A nanobody against a PepSY domain-containing protein

The starting design is a nanobody that sets all three CDR loops against a PepSY domain-containing protein from Alphaproteobacteria. Every structure and outcome described here is computed, and none has been measured.

Target sequence: MKKTLLAAIMMLAAVPAFAEPSCNPGAELTPIWQSIKTFEDEGGEVMSFKINGGGCYEIYGKVDGANMEVFFDPNTGEELDRIEA

Starting nanobody: QVQLQESGGGLVQAGGSLRLSCAASGRTLKGYAMGWFRQAPGKEREFVAAIRWGGAAGYDADSVKGRFAISRDNAKNTVYLQMNSLKPEDTAVYYCAAYRAGTRYYTEENVDYWGQGTQVTVSS

Co-folded model of the target and the binder:
Amino acid sequence: MKKTLLAAIMMLAAVPAFAEPSCNPGAELTPIWQSIKTFEDEGGEVMSFKINGGGCYEIYGKVDGANMEVFFDPNTGEELDRIEA
Amino acid sequence: QVQLQESGGGLVQAGGSLRLSCAASGRTLKGYAMGWFRQAPGKEREFVAAIRWGGAAGYDADSVKGRFAISRDNAKNTVYLQMNSLKPEDTAVYYCAAYRAGTRYYTEENVDYWGQGTQVTVSS
Repeated sequence: MKKTLLAAIMMLAAVPAFAEPSCNPGAELTPIWQSIKTFEDEGGEVMSFKINGGGCYEIYGKVDGANMEVFFDPNTGEELDRIEA
Repeated sequence: QVQLQESGGGLVQAGGSLRLSCAASGRTLKGYAMGWFRQAPGKEREFVAAIRWGGAAGYDADSVKGRFAISRDNAKNTVYLQMNSLKPEDTAVYYCAAYRAGTRYYTEENVDYWGQGTQVTVSS
């Protein structure tokens, strides 16, 4: 008599973690101060700014007492997403 | 303060469709991930779907994957749940949820604002 043990792996779909946006900077980028101004006009406090590894403009700053990473499309200057740091 | 109001619930036959809407008032939901939960009688409230501000592909619970689609219209400050191929098991009160800004996870513990709920009843 052959005994076959099949381990049923139950893979519950995890609630997806935040995935950083990907950007594709073009030949003409929006001025970085537009994204900074947008963030400050909302009451954000900028602590740093960079162009990140995904090619997005990224502000590290404070919003309503929470530290945030906020991502902007460098081609349009529009916010793509934000995440608690 | 944010107030969330669901609409579009009702009675529908199995195999039918409904579209739920959730309008937000009080302030913009910029930076908020939005979601839907549901609670059937005698059961715990369960996650259904979530969507990010920028419209990144929404996440759907396995029980509704391929049948429900979440979307949002940021100009109208509104989130939708398109519900297709409805089954009696989908009968529940459906709640709109706004997660805290910048949330990493779509669990109830991260919900800042709840709607009042809308009843969906799927008959055989």

Residues are numbered sequentially along each chain, not by an antibody scheme. The nanobody spans a hydrophobic target loop, Val15 to Ala19, and a highly charged stretch, Glu79 to Glu84, that is mostly strand. At the loop, binder Tyr59 and Tyr106 lie against Pro16, and Tyr105 against Ala17. Binder Lys30, Arg52 and Arg100 form salt bridges with the target's Glu42 (on a helix), Asp81 and Glu84, respectively. Binder Gly102 and Arg104 hydrogen-bond to the Glu84 backbone. Each mutant is made from, and compared with, the best design so far, called the incumbent.

G54D+Y59D+R104I is predicted to be severely damaging, and no reliable binding mode emerges. The edits remove the ring on target Pro16 and the arginine bonded to Glu84, and add carboxylates near an acidic surface. Any of these could be responsible.

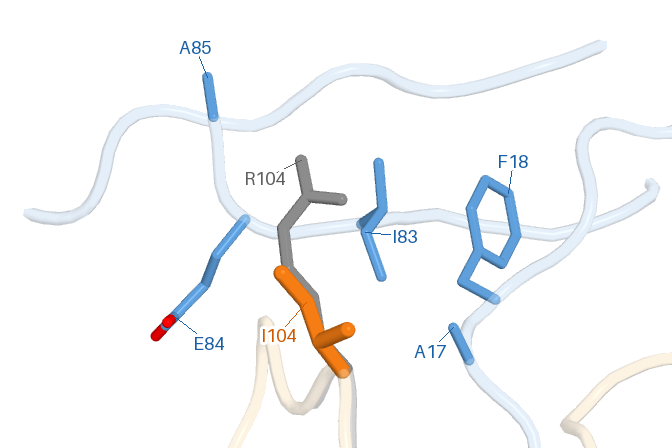
R104I is laid onto the earlier pose near target Ile83 and Glu84, with the old side chain gray, the new one orange and target residues blue. Dashes in these pictures mark polar contacts in a single prediction; a bond that most other predictions lack is treated as absent in the text.

Y106M leaves the modelled interface about as good as before. Tyrosine touches target Pro16, whereas methionine also reaches Ala17 and Phe18 and makes a backbone hydrogen bond with Pro16. The added contacts bring no clear benefit, and the starting design stays.

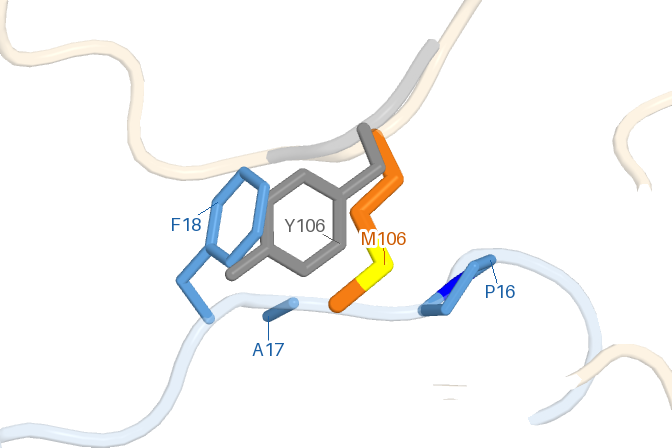
Y106M is shown beside target Pro16, Ala17 and Phe18, with the old binder laid onto the new pose.

K30S+G31F+Y106F is predicted to destabilize the complex, whose arrangement becomes uncertain. Serine cannot keep the salt bridge to target Glu42, and Phe31 brings a nonpolar ring near Arg82, but neither effect is isolated.

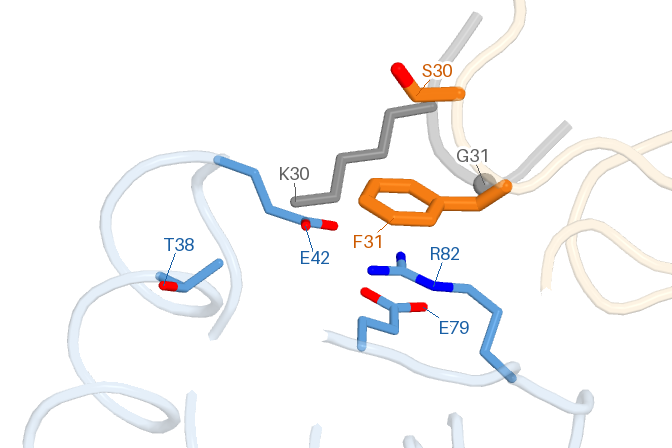
G31F and K30S are shown with target Thr38, Glu42, Glu79 and Arg82.

With G31H+R52Q, the modelled interface improves. Where glycine only grazes target Arg82, histidine rests against it and hydrogen-bonds with Glu42, Glu79 and Arg82. Able to donate and accept such bonds, it plausibly suits this patch of mixed charge. Binder Gln52 trades the Asp81 salt bridge for a hydrogen bond, stays on Phe18, and bonds to the backbone of Ala19 instead of Arg82. Both edits are carried forward and share the credit.

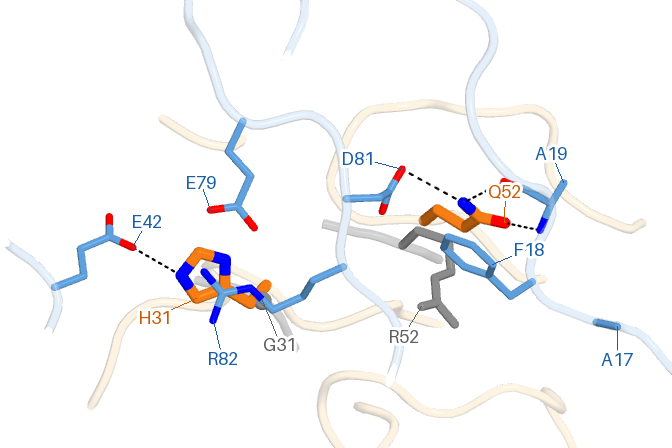
R52Q and G31H are shown among target Phe18, Ala19, Glu42, Glu79, Asp81 and Arg82.

G54Y is predicted to be tolerated, without displacing the incumbent. Tyrosine leans on target Leu80, but glycine's backbone bond to that residue goes, as does the bond from binder Gln52 to Ala19. Gains and losses appear to cancel.

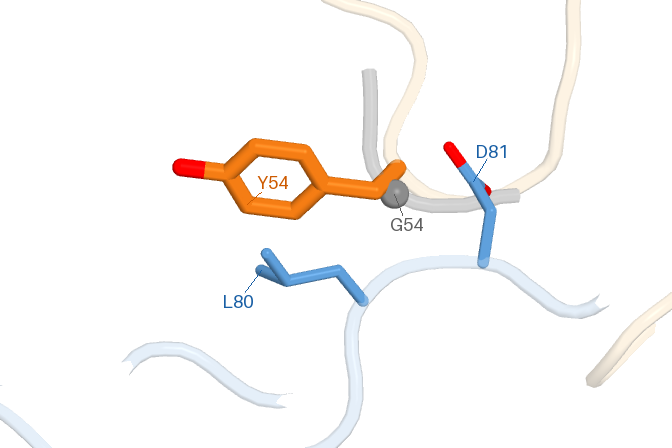
G54Y is shown next to target Leu80 and Asp81.

Q52M+G55Y is predicted to destabilize the complex greatly, leaving no credible docking geometry. Methionine cannot reproduce glutamine's hydrogen bonds to target Ala19 and Asp81, and tyrosine may crowd a spot where glycine just brushes Asp81.

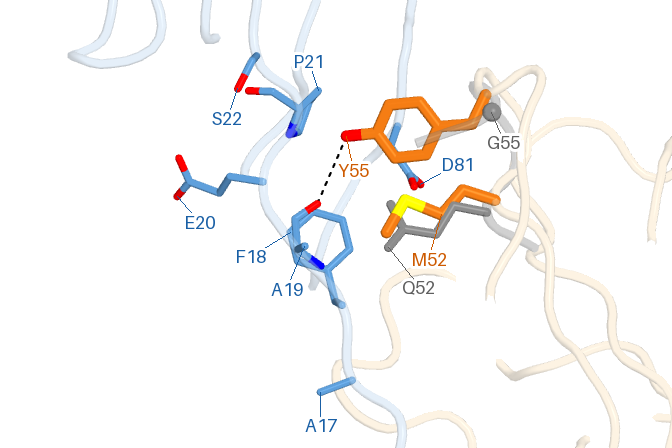
Q52M and G55Y are shown with target Ala17 through Ser22 and Asp81.

A101I is predicted to be advantageous. Alanine scarcely reaches target Met68, while isoleucine settles against Arg82. Arginine has a long aliphatic stem, which probably makes it a useful partner for a hydrophobic side chain. The edit joins the incumbent.

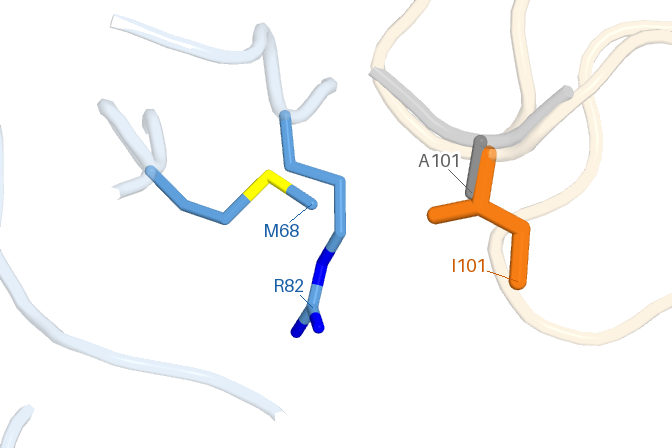
A101I is shown with target Met68 and Arg82.

With G54A+R104S+Y105A, the modelled interface deteriorates sharply, and the binder cannot be placed with confidence. In the incumbent, Arg104 contacts target Phe18, Ile83 and Glu84, Tyr105 covers Val15 and Ala17, and Gly54 bonds to the Leu80 backbone. Shortening both CDR3 side chains is a plausible cause, though G54A may contribute.

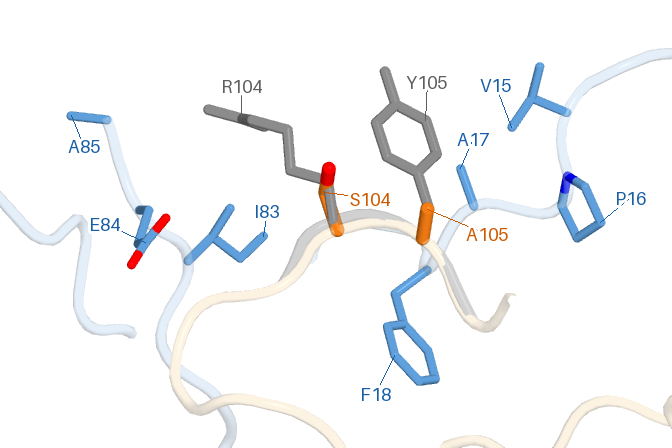
R104S and Y105A are laid onto the earlier pose near target Val15 to Phe18 and Ile83 to Ala85.

K30R is predicted to stabilize the complex. Lysine pairs with target Glu42 alone, whereas arginine bridges Glu42 and Glu79, presumably through its broader charged group. Nearby, binder His31 exchanges a hydrogen bond to Glu42 for one to Arg82. This mutant becomes the incumbent.

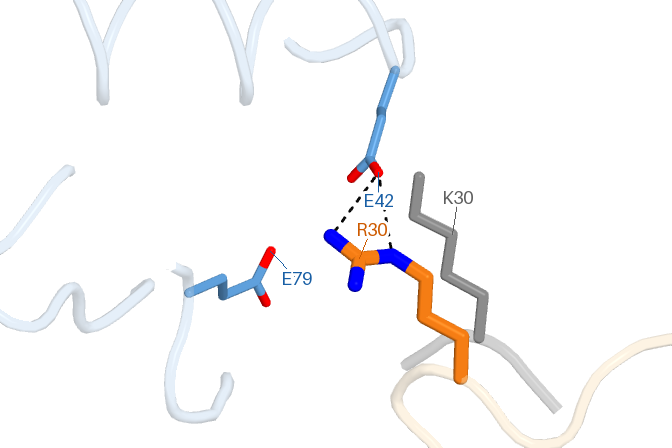
K30R is shown with target Glu42 and Glu79.

G58L is predicted to be damaging. Glycine has no lasting contact, and leucine gains target Pro16, Ala17 and Phe18. Elsewhere, however, binder Arg30 loses Glu79, Gln52 loses Ala19 and Trp53 loses Leu80. The local gain seems to be paid for across the interface, and the incumbent stands.

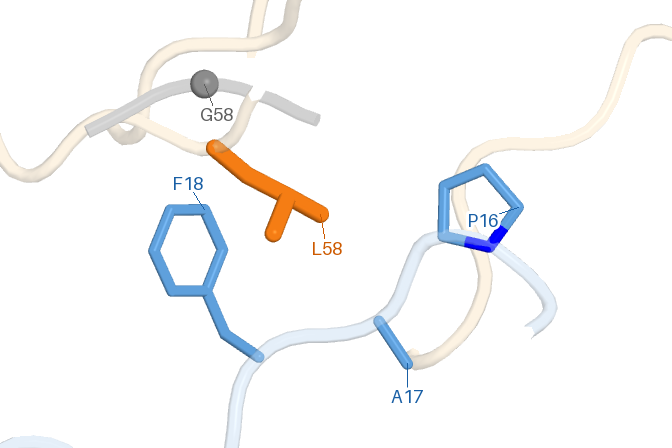
G58L is shown beside target Pro16, Ala17 and Phe18.

H31W+G102Q+Y105S is predicted to be highly damaging, and yields no dependable pose. It replaces the histidine bonded to target Glu79 and Arg82, adds a side chain where the binder backbone meets Glu84, and strips the ring from Val15 and Ala17. These effects cannot be separated.

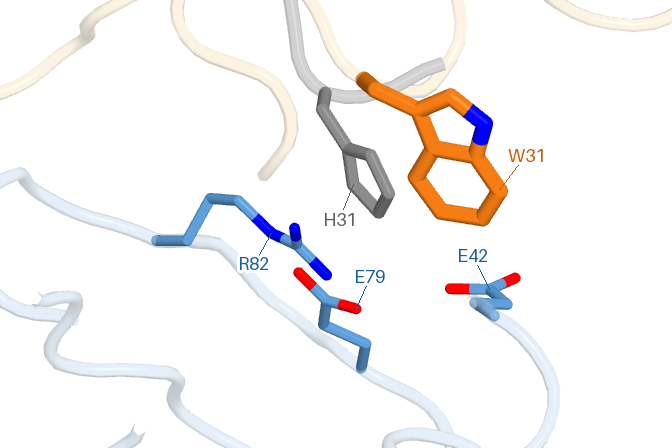
H31W is laid onto the earlier pose among target Glu42, Glu79 and Arg82.

With A33K+G58L+Y106A, the modelled interface improves. Binder Ala33 has no regular partner, but lysine lies along target Phe18, forms a salt bridge with Asp81 and bonds to the Arg82 backbone. Binder Leu58 again covers Pro16 to Phe18, while Ala106 gives up Ala17 but keeps Pro16 and Phe18. The bridge from binder Arg30 to Glu79 is again lost. Since G58L alone is unfavorable, the gain presumably depends on the lysine, on room freed at position 106, or on both. All three edits are kept.

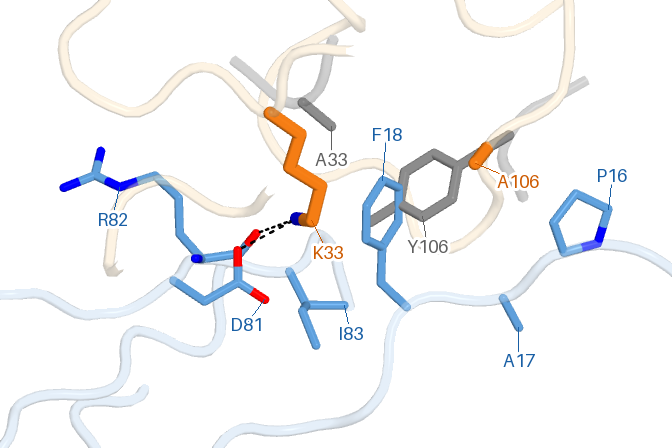
Y106A and A33K are shown with target Pro16 to Phe18 and Asp81 to Ile83.

I51P is predicted to destabilize the complex severely. Neither residue makes more than glancing contact with target Phe18, yet binder His31 and Trp53 both lose Glu79. Proline lacks a backbone NH and restricts the chain, so it may distort the base of CDR2.

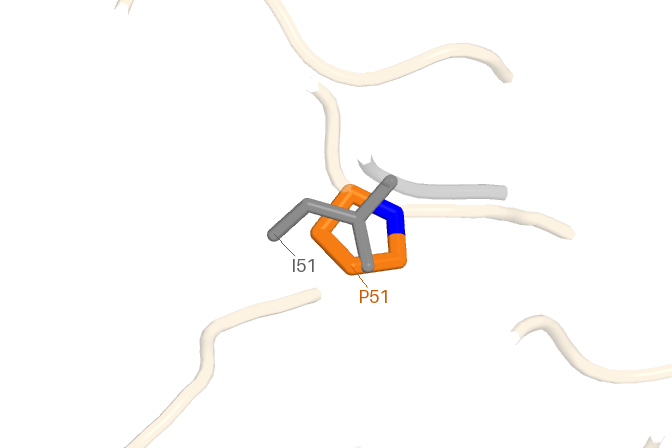
I51P is shown with the old binder laid onto the new pose and no target residue close enough to draw.

G102E makes the modelled interface deteriorate greatly. The backbone bond to target Glu84 survives, and glutamate adds contact with Met68, Ile83 and Glu84. Its carboxylate lies close to that of Glu84, however, and repulsion, perhaps with the loss of glycine's flexibility, probably outweighs the packing.

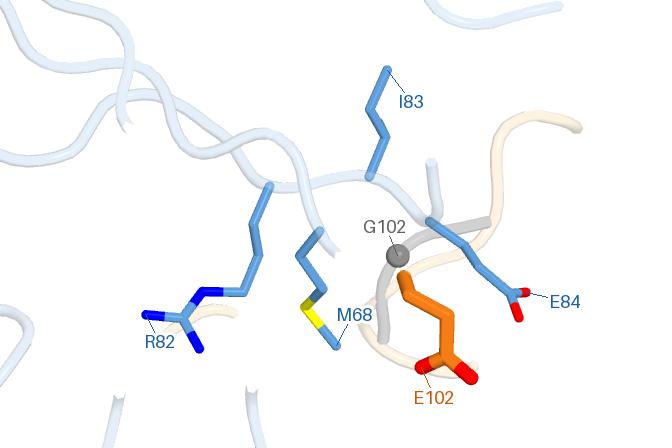
G102E is shown with target Met68, Arg82, Ile83 and Glu84.

H31R is predicted to be damaging. Histidine's hydrogen bonds to target Glu42 and Glu79 become salt bridges, but the new positive charge sits beside target Arg82. A compact polar ring appears to fit this mixed patch better than a long cation.

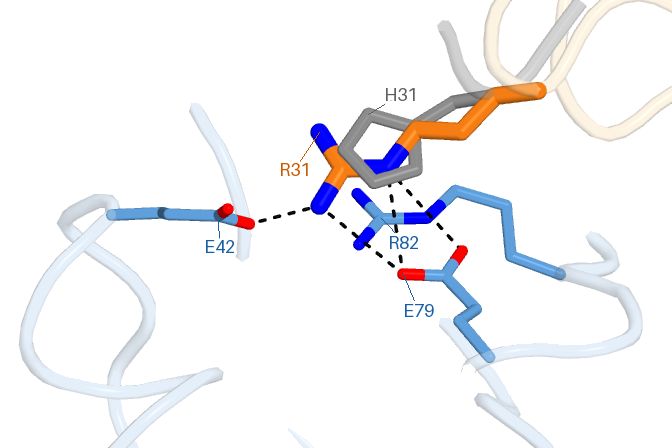
H31R is shown among target Glu42, Glu79 and Arg82.

G54A+Y99G+G102S is predicted to destabilize the complex strongly, with no convincing placement of the binder. The mutant removes a ring from target Phe18 and alters the glycines whose backbones bond to Leu80 and Glu84. Lost packing or strained loops could each explain it.

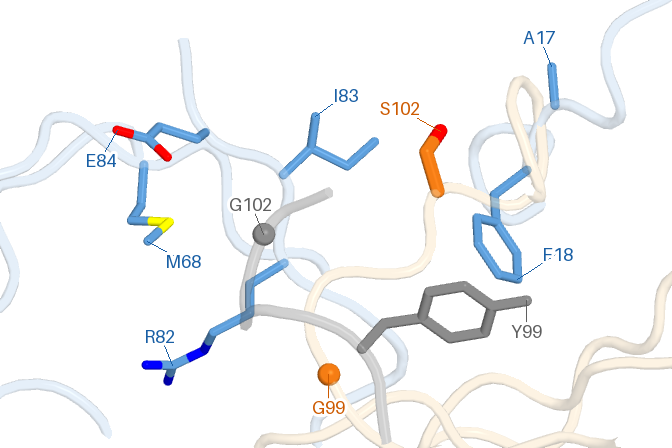
G102S and Y99G are laid onto the earlier pose near target Phe18, Met68 and Glu84.

With K33A+Q52R+W53G, the modelled interface deteriorates markedly. Binder Arg52 takes over the lysine's links to target Asp81 and Arg82, and Arg100 gains a bridge to Glu84. Gone are glutamine's bond to Ala19 and tryptophan's contact with Glu79. Keeping a salt bridge to Asp81 is apparently not sufficient.

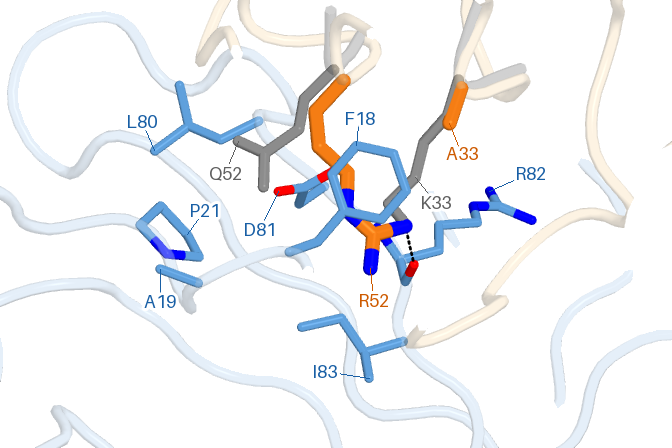
Q52R and K33A are shown with target Phe18, Ala19, Asp81 and Arg82.

Y105F is predicted to be tolerated, and the incumbent is unchanged. Either ring covers target Val15 and Ala17, which suggests that the hydroxyl contributes little.

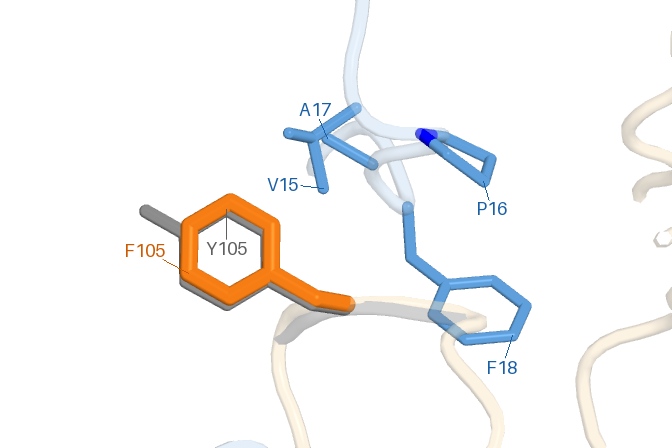
Y105F is shown beside target Val15 through Phe18.

L58P is predicted to destabilize the complex. Proline keeps none of leucine's hold on target Pro16, Ala17 and Phe18, and may also disturb the binder backbone. Leucine is retained.

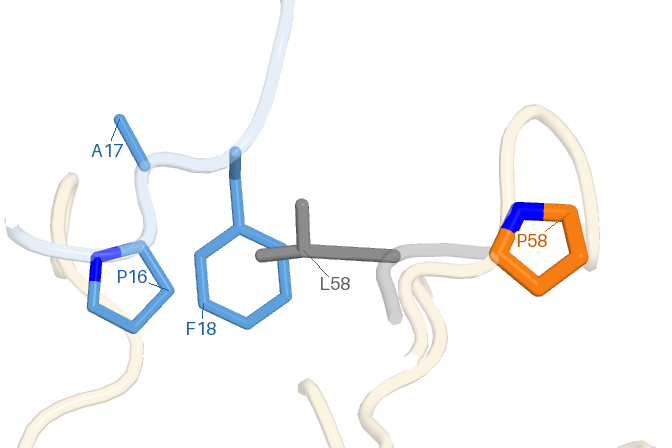
L58P is shown with target Pro16, Ala17 and Phe18.

The best design overall carries K30R+G31H+A33K+R52Q+G58L+A101I+Y106A. Its modelled interface is far better than that of the starting design and is predicted with confidence.

Final nanobody: QVQLQESGGGLVQAGGSLRLSCAASGRTLRHYKMGWFRQAPGKEREFVAAIQWGGAALYDADSVKGRFAISRDNAKNTVYLQMNSLKPEDTAVYYCAAYRIGTRYATEENVDYWGQGTQVTVSS

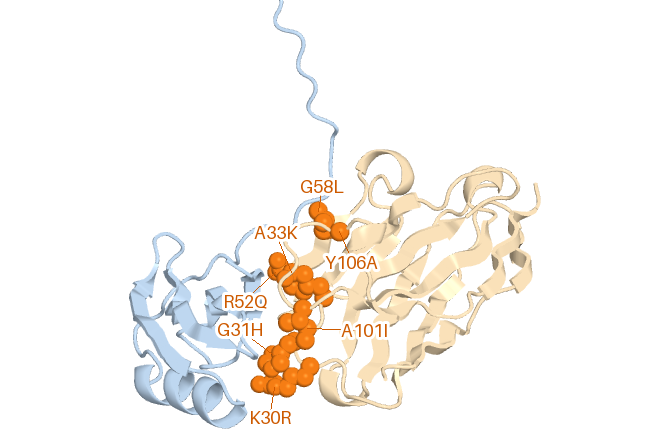
The whole final complex is shown with the target pale blue, the binder pale orange and side chains that differ from the start as orange spheres.

The predictions favor a binder that holds the target's hydrophobic loop and charged surface together. Facing target Glu42, Glu79 and Arg82, they prefer arginine at binder position 30, a compact hydrogen-bonding histidine at 31 and a hydrophobic isoleucine at 101. Between target Phe18 and Asp81, they favor lysine at 33 with neutral, polar glutamine at 52, alongside Trp53, although these are only tested in combinations. Over the loop they favor nonpolar surface: a ring at 105, with or without a hydroxyl, Tyr99 on target Phe18, and Leu58 when accompanied by Lys33 and Ala106. Backbone hydrogen bonds from binder positions 54, 102, 104 and 106 complete the interface.

The predictions disfavor like charges side by side, as with glutamate at binder position 102 or arginine at 31, and proline at 51 or 58. Every mutant that replaces binder Gly102 or Arg104, or removes the ring at 105, is computed to be much worse, though most carry other edits too. Added contact alone is a poor guide, and is best weighed against the charges around it and the bonds given up elsewhere.